Interviewer: What is the target, and which site are we looking at?

Designer: It is type-1 glutamine synthetase 1 (glnA1) from Dictyostelium discoideum. The site combines a helical surface with a neighbouring strand. All structures and binding outcomes here are computed predictions rather than measurements.

Interviewer: The target sequence is: PRNSLQRAIDRLKNKFGISLKGSFEEEFYLIKKGDNNNSSVASLLNSIEKLDHGTFANYHSLDCYGDILEKITNALEEQGLPIEQLLSESGSGQFEITIDYTDIMEACDRHIIVRQTINSIASYNGYIATFIPKPFDGLVGSGCHAHLSLWDTNDSNLTPDANGECGLSLVNQFFIGGLLKHSKSLTALFNTTPNSYKRLKPFYWSGCNVSWGLDNKESFIRIPSSPFSATDGCSNFEIKTIDHTSNPYLAMAGIIHAGFDGIENSIAPPPPTSLFDQSVLNNQLIPSNFEDAIQSLKENHYLCENIGNDISNAFIHVKLAENKILKELSDDDQILKLLELF

The starting binder, a nanobody numbered sequentially along its chain, is: QLQLVESGGGLVQAGGSLRLSCTASGFTYTMGWFRQGPGKEREFVASISWSGKSTYYADSVKGRFTISRDNAKNTLYLQMNSLKSEDTAVYYCAASITYRGSHLWSEDKYDYWGKGTRVTVSS

Predicted starting complex, target first:
Amino acid sequence: PRNSLQRAIDRLKNKFGISLKGSFEEEFYLIKKGDNNNSSVASLLNSIEKLDHGTFANYHSLDCYGDILEKITNALEEQGLPIEQLLSESGSGQFEITIDYTDIMEACDRHIIVRQTINSIASYNGYIATFIPKPFDGLVGSGCHAHLSLWDTNDSNLTPDANGECGLSLVNQFFIGGLLKHSKSLTALFNTTPNSYKRLKPFYWSGCNVSWGLDNKESFIRIPSSPFSATDGCSNFEIKTIDHTSNPYLAMAGIIHAGFDGIENSIAPPPPTSLFDQSVLNNQLIPSNFEDAIQSLKENHYLCENIGNDISNAFIHVKLAENKILKELSDDDQILKLLELF
Amino acid sequence: QLQLVESGGGLVQAGGSLRLSCTASGFTYTMGWFRQGPGKEREFVASISWSGKSTYYADSVKGRFTISRDNAKNTLYLQMNSLKSEDTAVYYCAASITYRGSHLWSEDKYDYWGKGTRVTVSS
């Protein structure tokens, strides 16, 4: 998969003089290990609820979060991974770490190290860190959002154009047009377990609408605004559906080839949408399950060939077999199984 | 919204000591002190992590000022010893409810600010 990404990077650069930079928003839960090893989903949820329930009335609970988060951030910085931001939602046990953007191969390599570091530090300090897309039905899901931008051979950002739709250059709009054209197939690369599709629902801010728009959290492609967007344009775009079940190299290879198709064929995206246009968007969703997503990928000979037919065929066969095994488990047993992997 | 209220400022003789306090209305991850002297831009003084184990000081105050916090009281302190006339400023409490990475001496790492407490050091 890493070699497949390198070929995609080279293809985009050789044909158009364009390179991709990006970063991932790493969302995860921290669960304190209990005396009974957290052997059920109910006990895992109780561990989060007990910690969060006493947070403002119990400084010991607040100190435990601060201590573990400080250890995680120190470890990442000692490894040379410059943290842009760490966010928490008070009372939820969920956190998000974002590393500074860089060229896309290094961003994918950094993603692997971030996950390994968070898992190791958490485990050593009496926590379970989990990146499962929807571990708890009543709580917010965990995504792995990608922020991306296009750059020329002079290392100038090609993404912004203050006069362009949503503050984007025409070439970036064509890239997005390609992404939307291939969005159903890309979903198979982004969301590879049955659990992934519990997160991917309308009105969950997961991005399951096949659309794009400025600050639209329900769109597959969100264009983040800044105070300077009206004068300078928007510097990047965000793919919201990706989760931690994806192989980042394979997912990004698919993104590049899809965007390449958009640029090469001048594929304009549909008009952008806002959150207030939900009635128009209800008929254009990504697949609601993995079987439909993988079928779309299987029929997408363009993506399969460019990623590599051998790699694509292996991915399809392995993931279908894995999904079949997972679907035989109860929802709770799926979570417990996935804790070993994510 | 999170509120930060400073206290403890006042008039003090050069070489004297003063202790500033800042009470937060809720959870804070990183807290710090900044100051703005007459006709100057606001500058970093000191910062401290939630656990209190990571502290940072501007070179101009290192060895003379000590930052600490009492999480049970949601209160940040700045013990200022061996005060000089150059320490005359309005001192601001600043906080973030999230970790903002390195460079905690930069104002853009703090989302919440107090109204300030005035310290005057007479010669």

Would Y29W with T98V be a step backward for this binder?

Designer: No, the prediction is more like standing still. The edits enlarge an aromatic ring in the binder's CDR1 loop and remove a hydroxyl in CDR3. Neither the start nor this candidate settles convincingly on the target, so the start remains the running best.

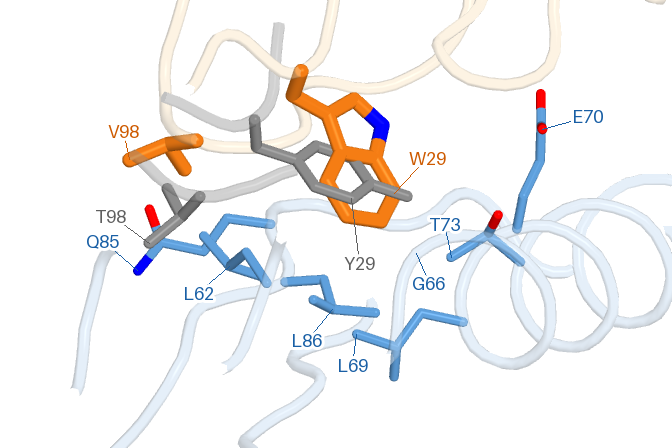
Y29W and T98V near target Leu62, Leu69, Glu70 and Leu86, with old side chains gray, new ones orange and target residues blue. Dashes in these pictures mark polar contacts in a single prediction; some don't hold up in repeat predictions, and the text doesn't count them.

Interviewer: Verdict on W50R?

Designer: Neutral, as modelled. A flexible, positive side chain replaces a bulky aromatic in CDR2, but the binder's placement stays uncertain and the edit is set aside.

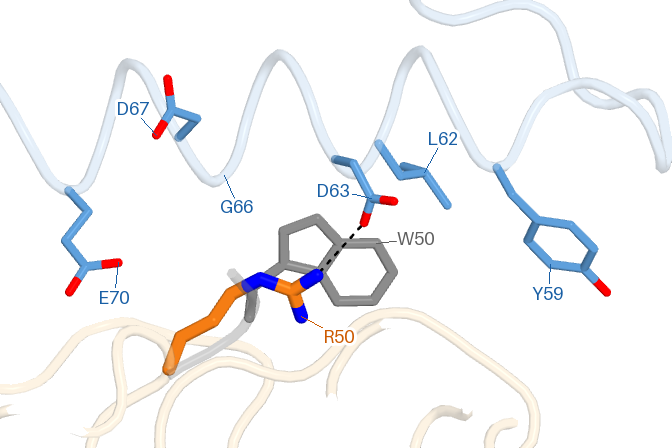
W50R with target Tyr59, Asp63, Asp67 and Glu70.

Interviewer: What verdict would you give T98V, R100T and D108G for binding the target?

Designer: Neutral; predicted binding stays equally poor. CDR3 loses a hydroxyl and two opposite charges, with no dependable contacts to interpret before or after.

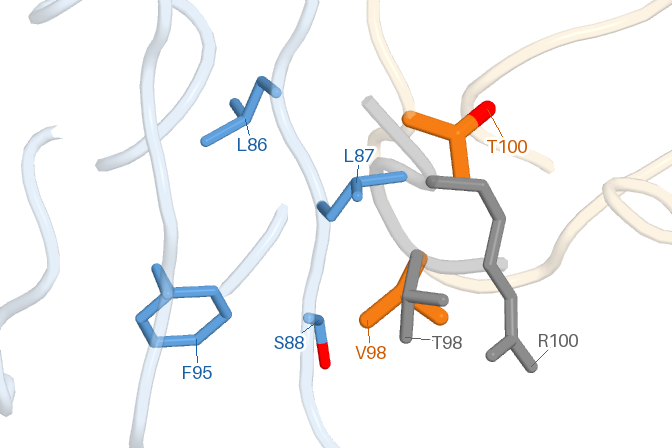
T98V and R100T near target Leu86, Leu87, Ser88 and Phe95, with the old binder laid onto the new pose.

Interviewer: Tell me whether Y29H with G101N affects how the binder binds the target.

Designer: It doesn't appear to in the predictions. A smaller, polar ring in CDR1 and an amide replacing a flexible CDR3 glycine still leave the binder without a clear position.

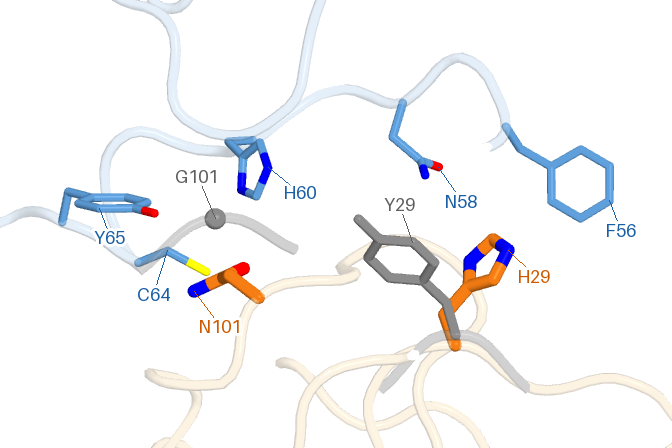
Y29H and G101N near target Phe56, Asn58, His60 and Tyr65, with the old binder overlaid on the new pose.

Interviewer: Does the variant with F27Y and R100Y show enhanced affinity over the running best?

Designer: No, predicted affinity is comparably poor. CDR1 gains a hydroxyl and CDR3 trades a charge for a ring, yet no reliable interface emerges. We stay with the start.

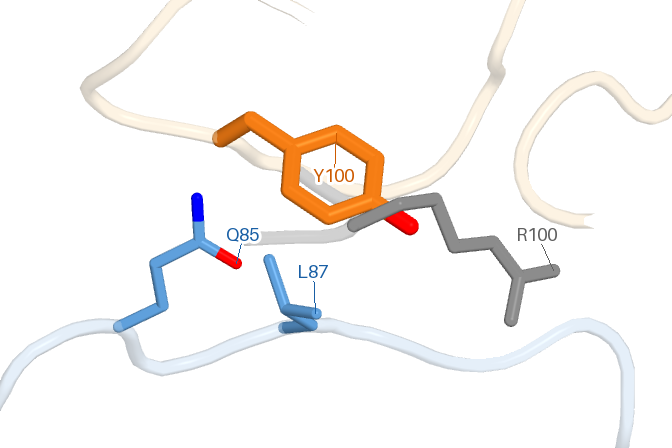
R100Y beside target Gln85 and Leu87, with the old binder superimposed on the new pose.

Interviewer: Would W50R, S51K and R100Y together be a step backward?

Designer: No, a large predicted step forward. The previously unsettled binder now has a defined position. Its Lys51 lies against target Glu70 on the helix, Arg50 just grazes that glutamate, and Tyr100 rests on target Gln85 in the strand.

Positive side chains plausibly suit the acidic helix, while tyrosine offers a broad packing face. But W50R did not help alone, nor did R100Y alongside F27Y, and S51K is not isolated, so the credit belongs to the combination. All three carry forward.

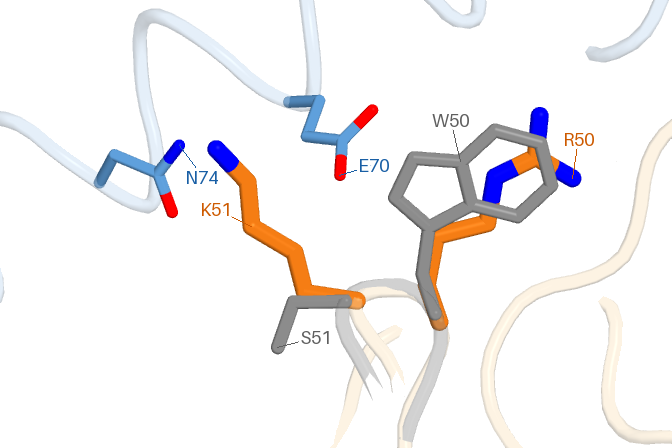
W50R and S51K near target Glu70 and Asn74, with the old binder laid onto the new pose.

Interviewer: Verdict on I97M?

Designer: Detrimental, by prediction. Binder Ile97, in CDR3, nestles against target Tyr59 and Leu62; with methionine, the whole placement becomes uncertain again. Both are hydrophobic, which suggests that isoleucine's compact, branched shape matters here. Ile97 stays.

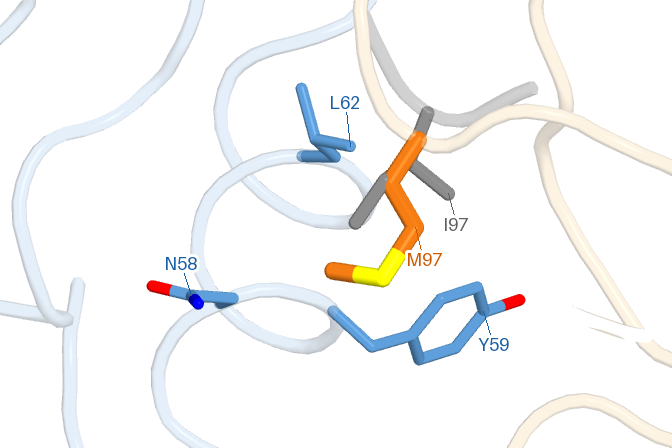
I97M with target Asn58, Tyr59 and Leu62.

Interviewer: What verdict would you give Y29W with T98V on the current running best?

Designer: Favourable; predicted binding goes up greatly. Binder Tyr29 contacts target Leu62, whereas the broader Trp29 also covers Leu69 and Glu70. Binder Val98 meets target Leu87 as threonine does, but offers that hydrophobic neighbour a methyl in place of a hydroxyl. Meanwhile, binder Arg50 settles against target Glu70, and binder Lys51 against target Asn74.

Either edit could be responsible, and both are kept. The same pair did nothing for the start, so its benefit seems to depend on the other edits being present.

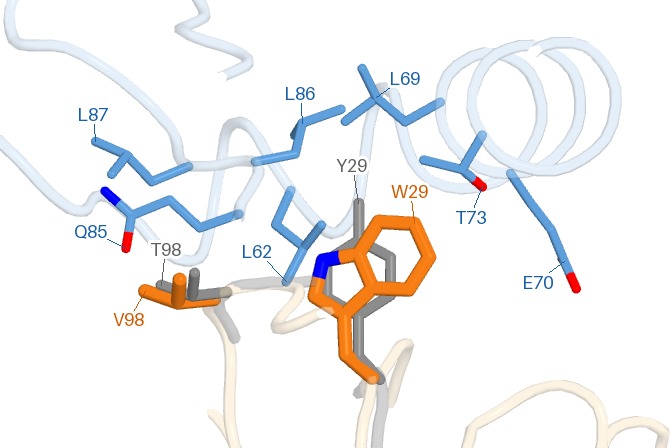
Y29W and T98V with target Leu62, Leu69, Glu70 and Leu87.

Interviewer: Tell me whether K53G with K109D affects binding.

Designer: It doesn't appear to, as modelled. Neither position, in CDR2 and CDR3 respectively, keeps in contact with the target before or after, which may be why the charge changes are tolerated. Binder Gln1 picks up a contact with target Phe56 to no evident benefit. The running best is unchanged.

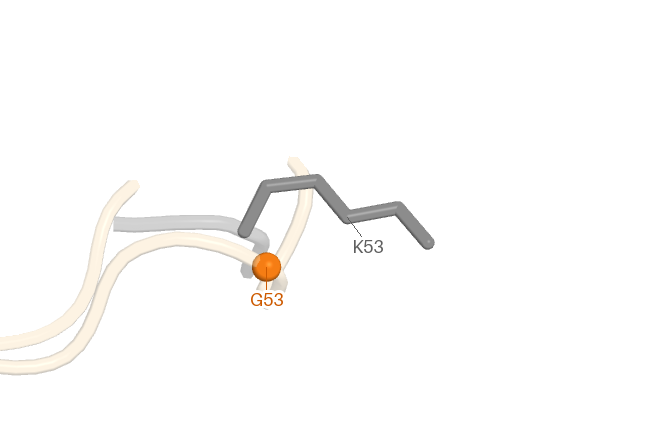
K53G, with no target residue near enough to draw.

Interviewer: Does the R50N variant show enhanced affinity over the running best?

Designer: No, predicted affinity is sharply diminished. Binder Arg50 lies against target Glu70 and forms a salt bridge with it; the shorter, uncharged asparagine only brushes it. Binder Lys51 shifts from target Asn74 to Glu70, and binder Ile97 loses its packing with target Tyr59 and Leu62. New hydrogen bonds from the binder backbone at Ser25 and Gly26 to target Tyr59 do not compensate. Arginine's reach and charge probably help align this interface, and it stays.

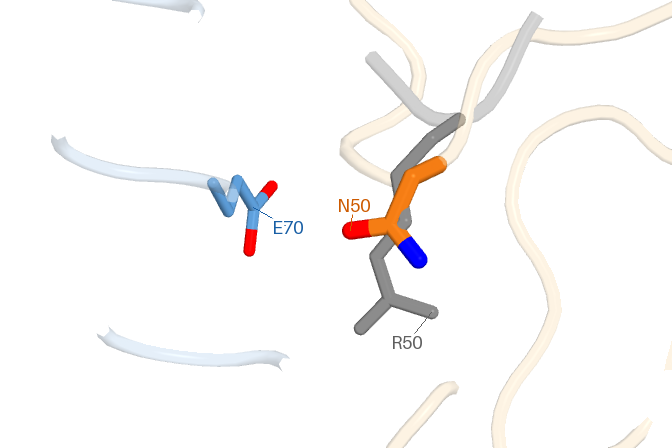
R50N beside target Glu70.

Interviewer: Would G101S with D108G be a step backward?

Designer: No, computed binding more or less stands still. Binder Gly101 forms backbone-to-backbone hydrogen bonds with target Ile83 and Glu84, while serine bonds to the backbone of Ile83, perhaps a workable substitute. Binder position 108 has no lasting contact either way. Elsewhere, binder Gln1 gains packing and a hydrogen bond with target Phe56, while binder Arg50 loses its packing against target Glu70. Neither edit is kept.

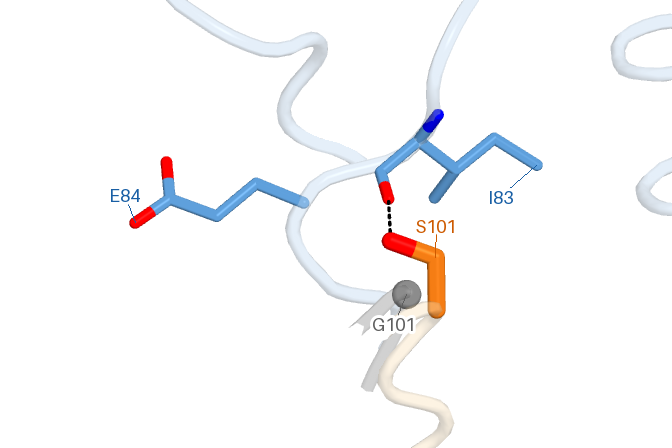
G101S with target Ile83 and Glu84.

Interviewer: Verdict on K51Q?

Designer: Neutral in the predictions. Like binder Lys51, glutamine rests against target Asn74 and hydrogen-bonds to it, but it lacks the salt bridge to target Glu77. That charge pair may be dispensable, though other contacts also move. Binder Gln1 gains packing with target Phe56 and Tyr59, the backbone of binder Gly26 bonds to that tyrosine, and binder Ile97 slips off it. Lys51 remains.

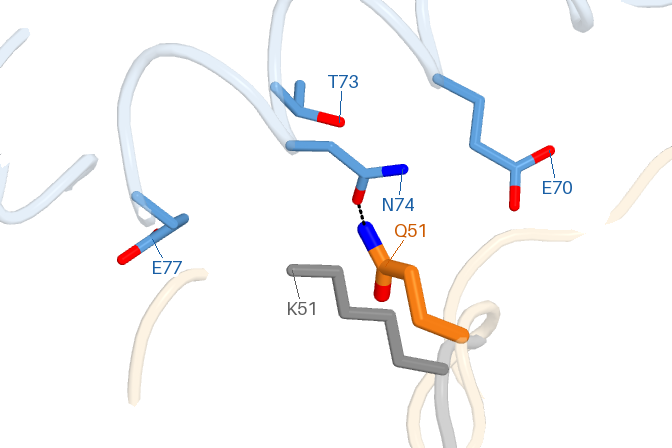
K51Q with target Glu70, Thr73, Asn74 and Glu77.

Interviewer: What verdict would you give K53G, H103Y and W105T?

Designer: Favourable; binding is expected to go up. None of these CDR2 and CDR3 positions touches the target consistently, before or after, so the contacts don't explain the gain. An effect on loop shape is possible, but no single edit can be credited. This candidate becomes the running best.

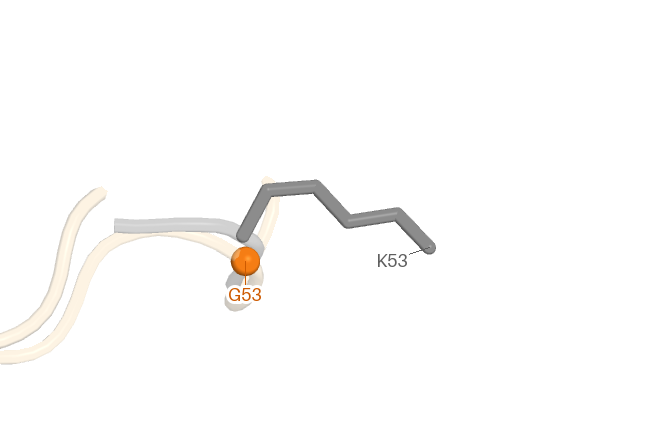
K53G, with no target residue within drawing range.

Interviewer: Tell me whether Y99W with Y112L affects binding.

Designer: It seems to: predicted binding weakens greatly. In CDR3, binder Tyr99 sits against target Thr73, Ile83 and Leu86 and hydrogen-bonds to Glu77. Tryptophan keeps that packing and the backbone bond to Leu86, and spreads onto Glu77 and Gln85, but loses the Glu77 hydrogen bond. Binder Tyr112 leans on target Tyr59, a contact leucine does not maintain.

Target Tyr59 also loses its bond to the backbone of binder Phe27 and its packing with binder Ile97. A new salt bridge from binder Lys51 to target Glu78, and packing of binder Val98 against target Gln85, do not make up the difference. Either edit could cause the decline, and both are dropped.

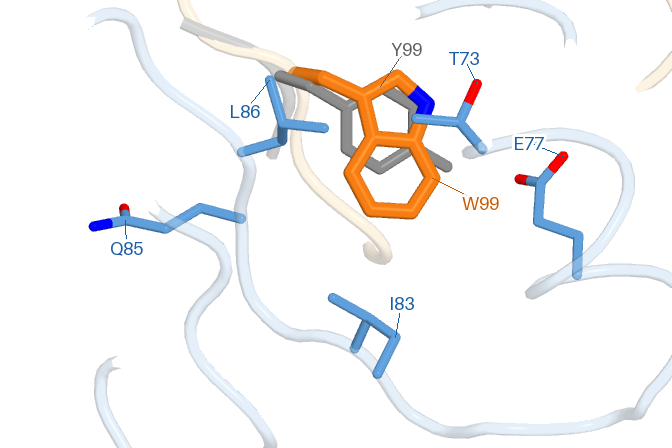
Y99W with target Thr73, Glu77, Ile83, Gln85 and Leu86.

Interviewer: Which design is best overall?

Designer: The one carrying Y29W, W50R, S51K, K53G, T98V, R100Y, H103Y and W105T. It is predicted to bind far better than the start, with a confidently modelled interface. Its sequence is: QLQLVESGGGLVQAGGSLRLSCTASGFTWTMGWFRQGPGKEREFVASISRKGGSTYYADSVKGRFTISRDNAKNTLYLQMNSLKSEDTAVYYCAASIVYYGSYLTSEDKYDYWGKGTRVTVSS

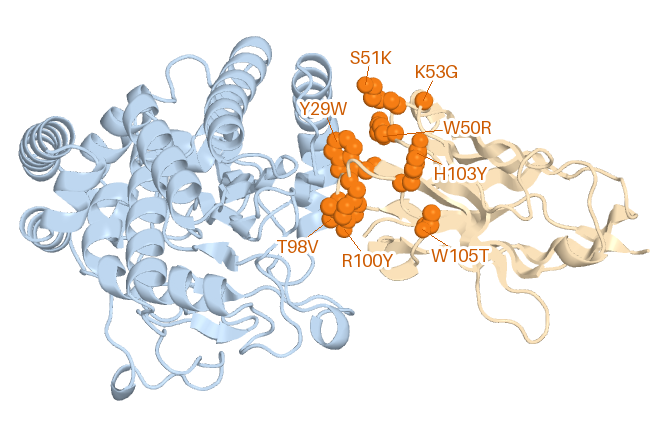
The whole final complex, with the target pale blue, the binder pale orange and side chains that differ from the start as orange spheres.

Interviewer: So what does this target want from a binder?

Designer: Along the helical surface, the predictions favour hydrophobic packing beside long polar side chains. Binder Phe27, Trp29 and branched Ile97 gather around target Leu62, while binder Leu2, Ile97 and Tyr112 meet target Tyr59. Binder position 50 is best served by arginine reaching target Glu70, and position 51 accepts lysine or glutamine against target Asn74.

Along the strand, they favour binder Val98 against target Leu87 and an aromatic Tyr100 against target Gln85, though neither edit is isolated. Binder Tyr99 spans helix and strand, and its backbone and that of Gly101 pair with target Leu86 and Glu84 respectively.

They argue against methionine at binder position 97, a short neutral amide at 50, and combining Y99W with Y112L. They also favour revisiting edits that look neutral before a binder has found its place.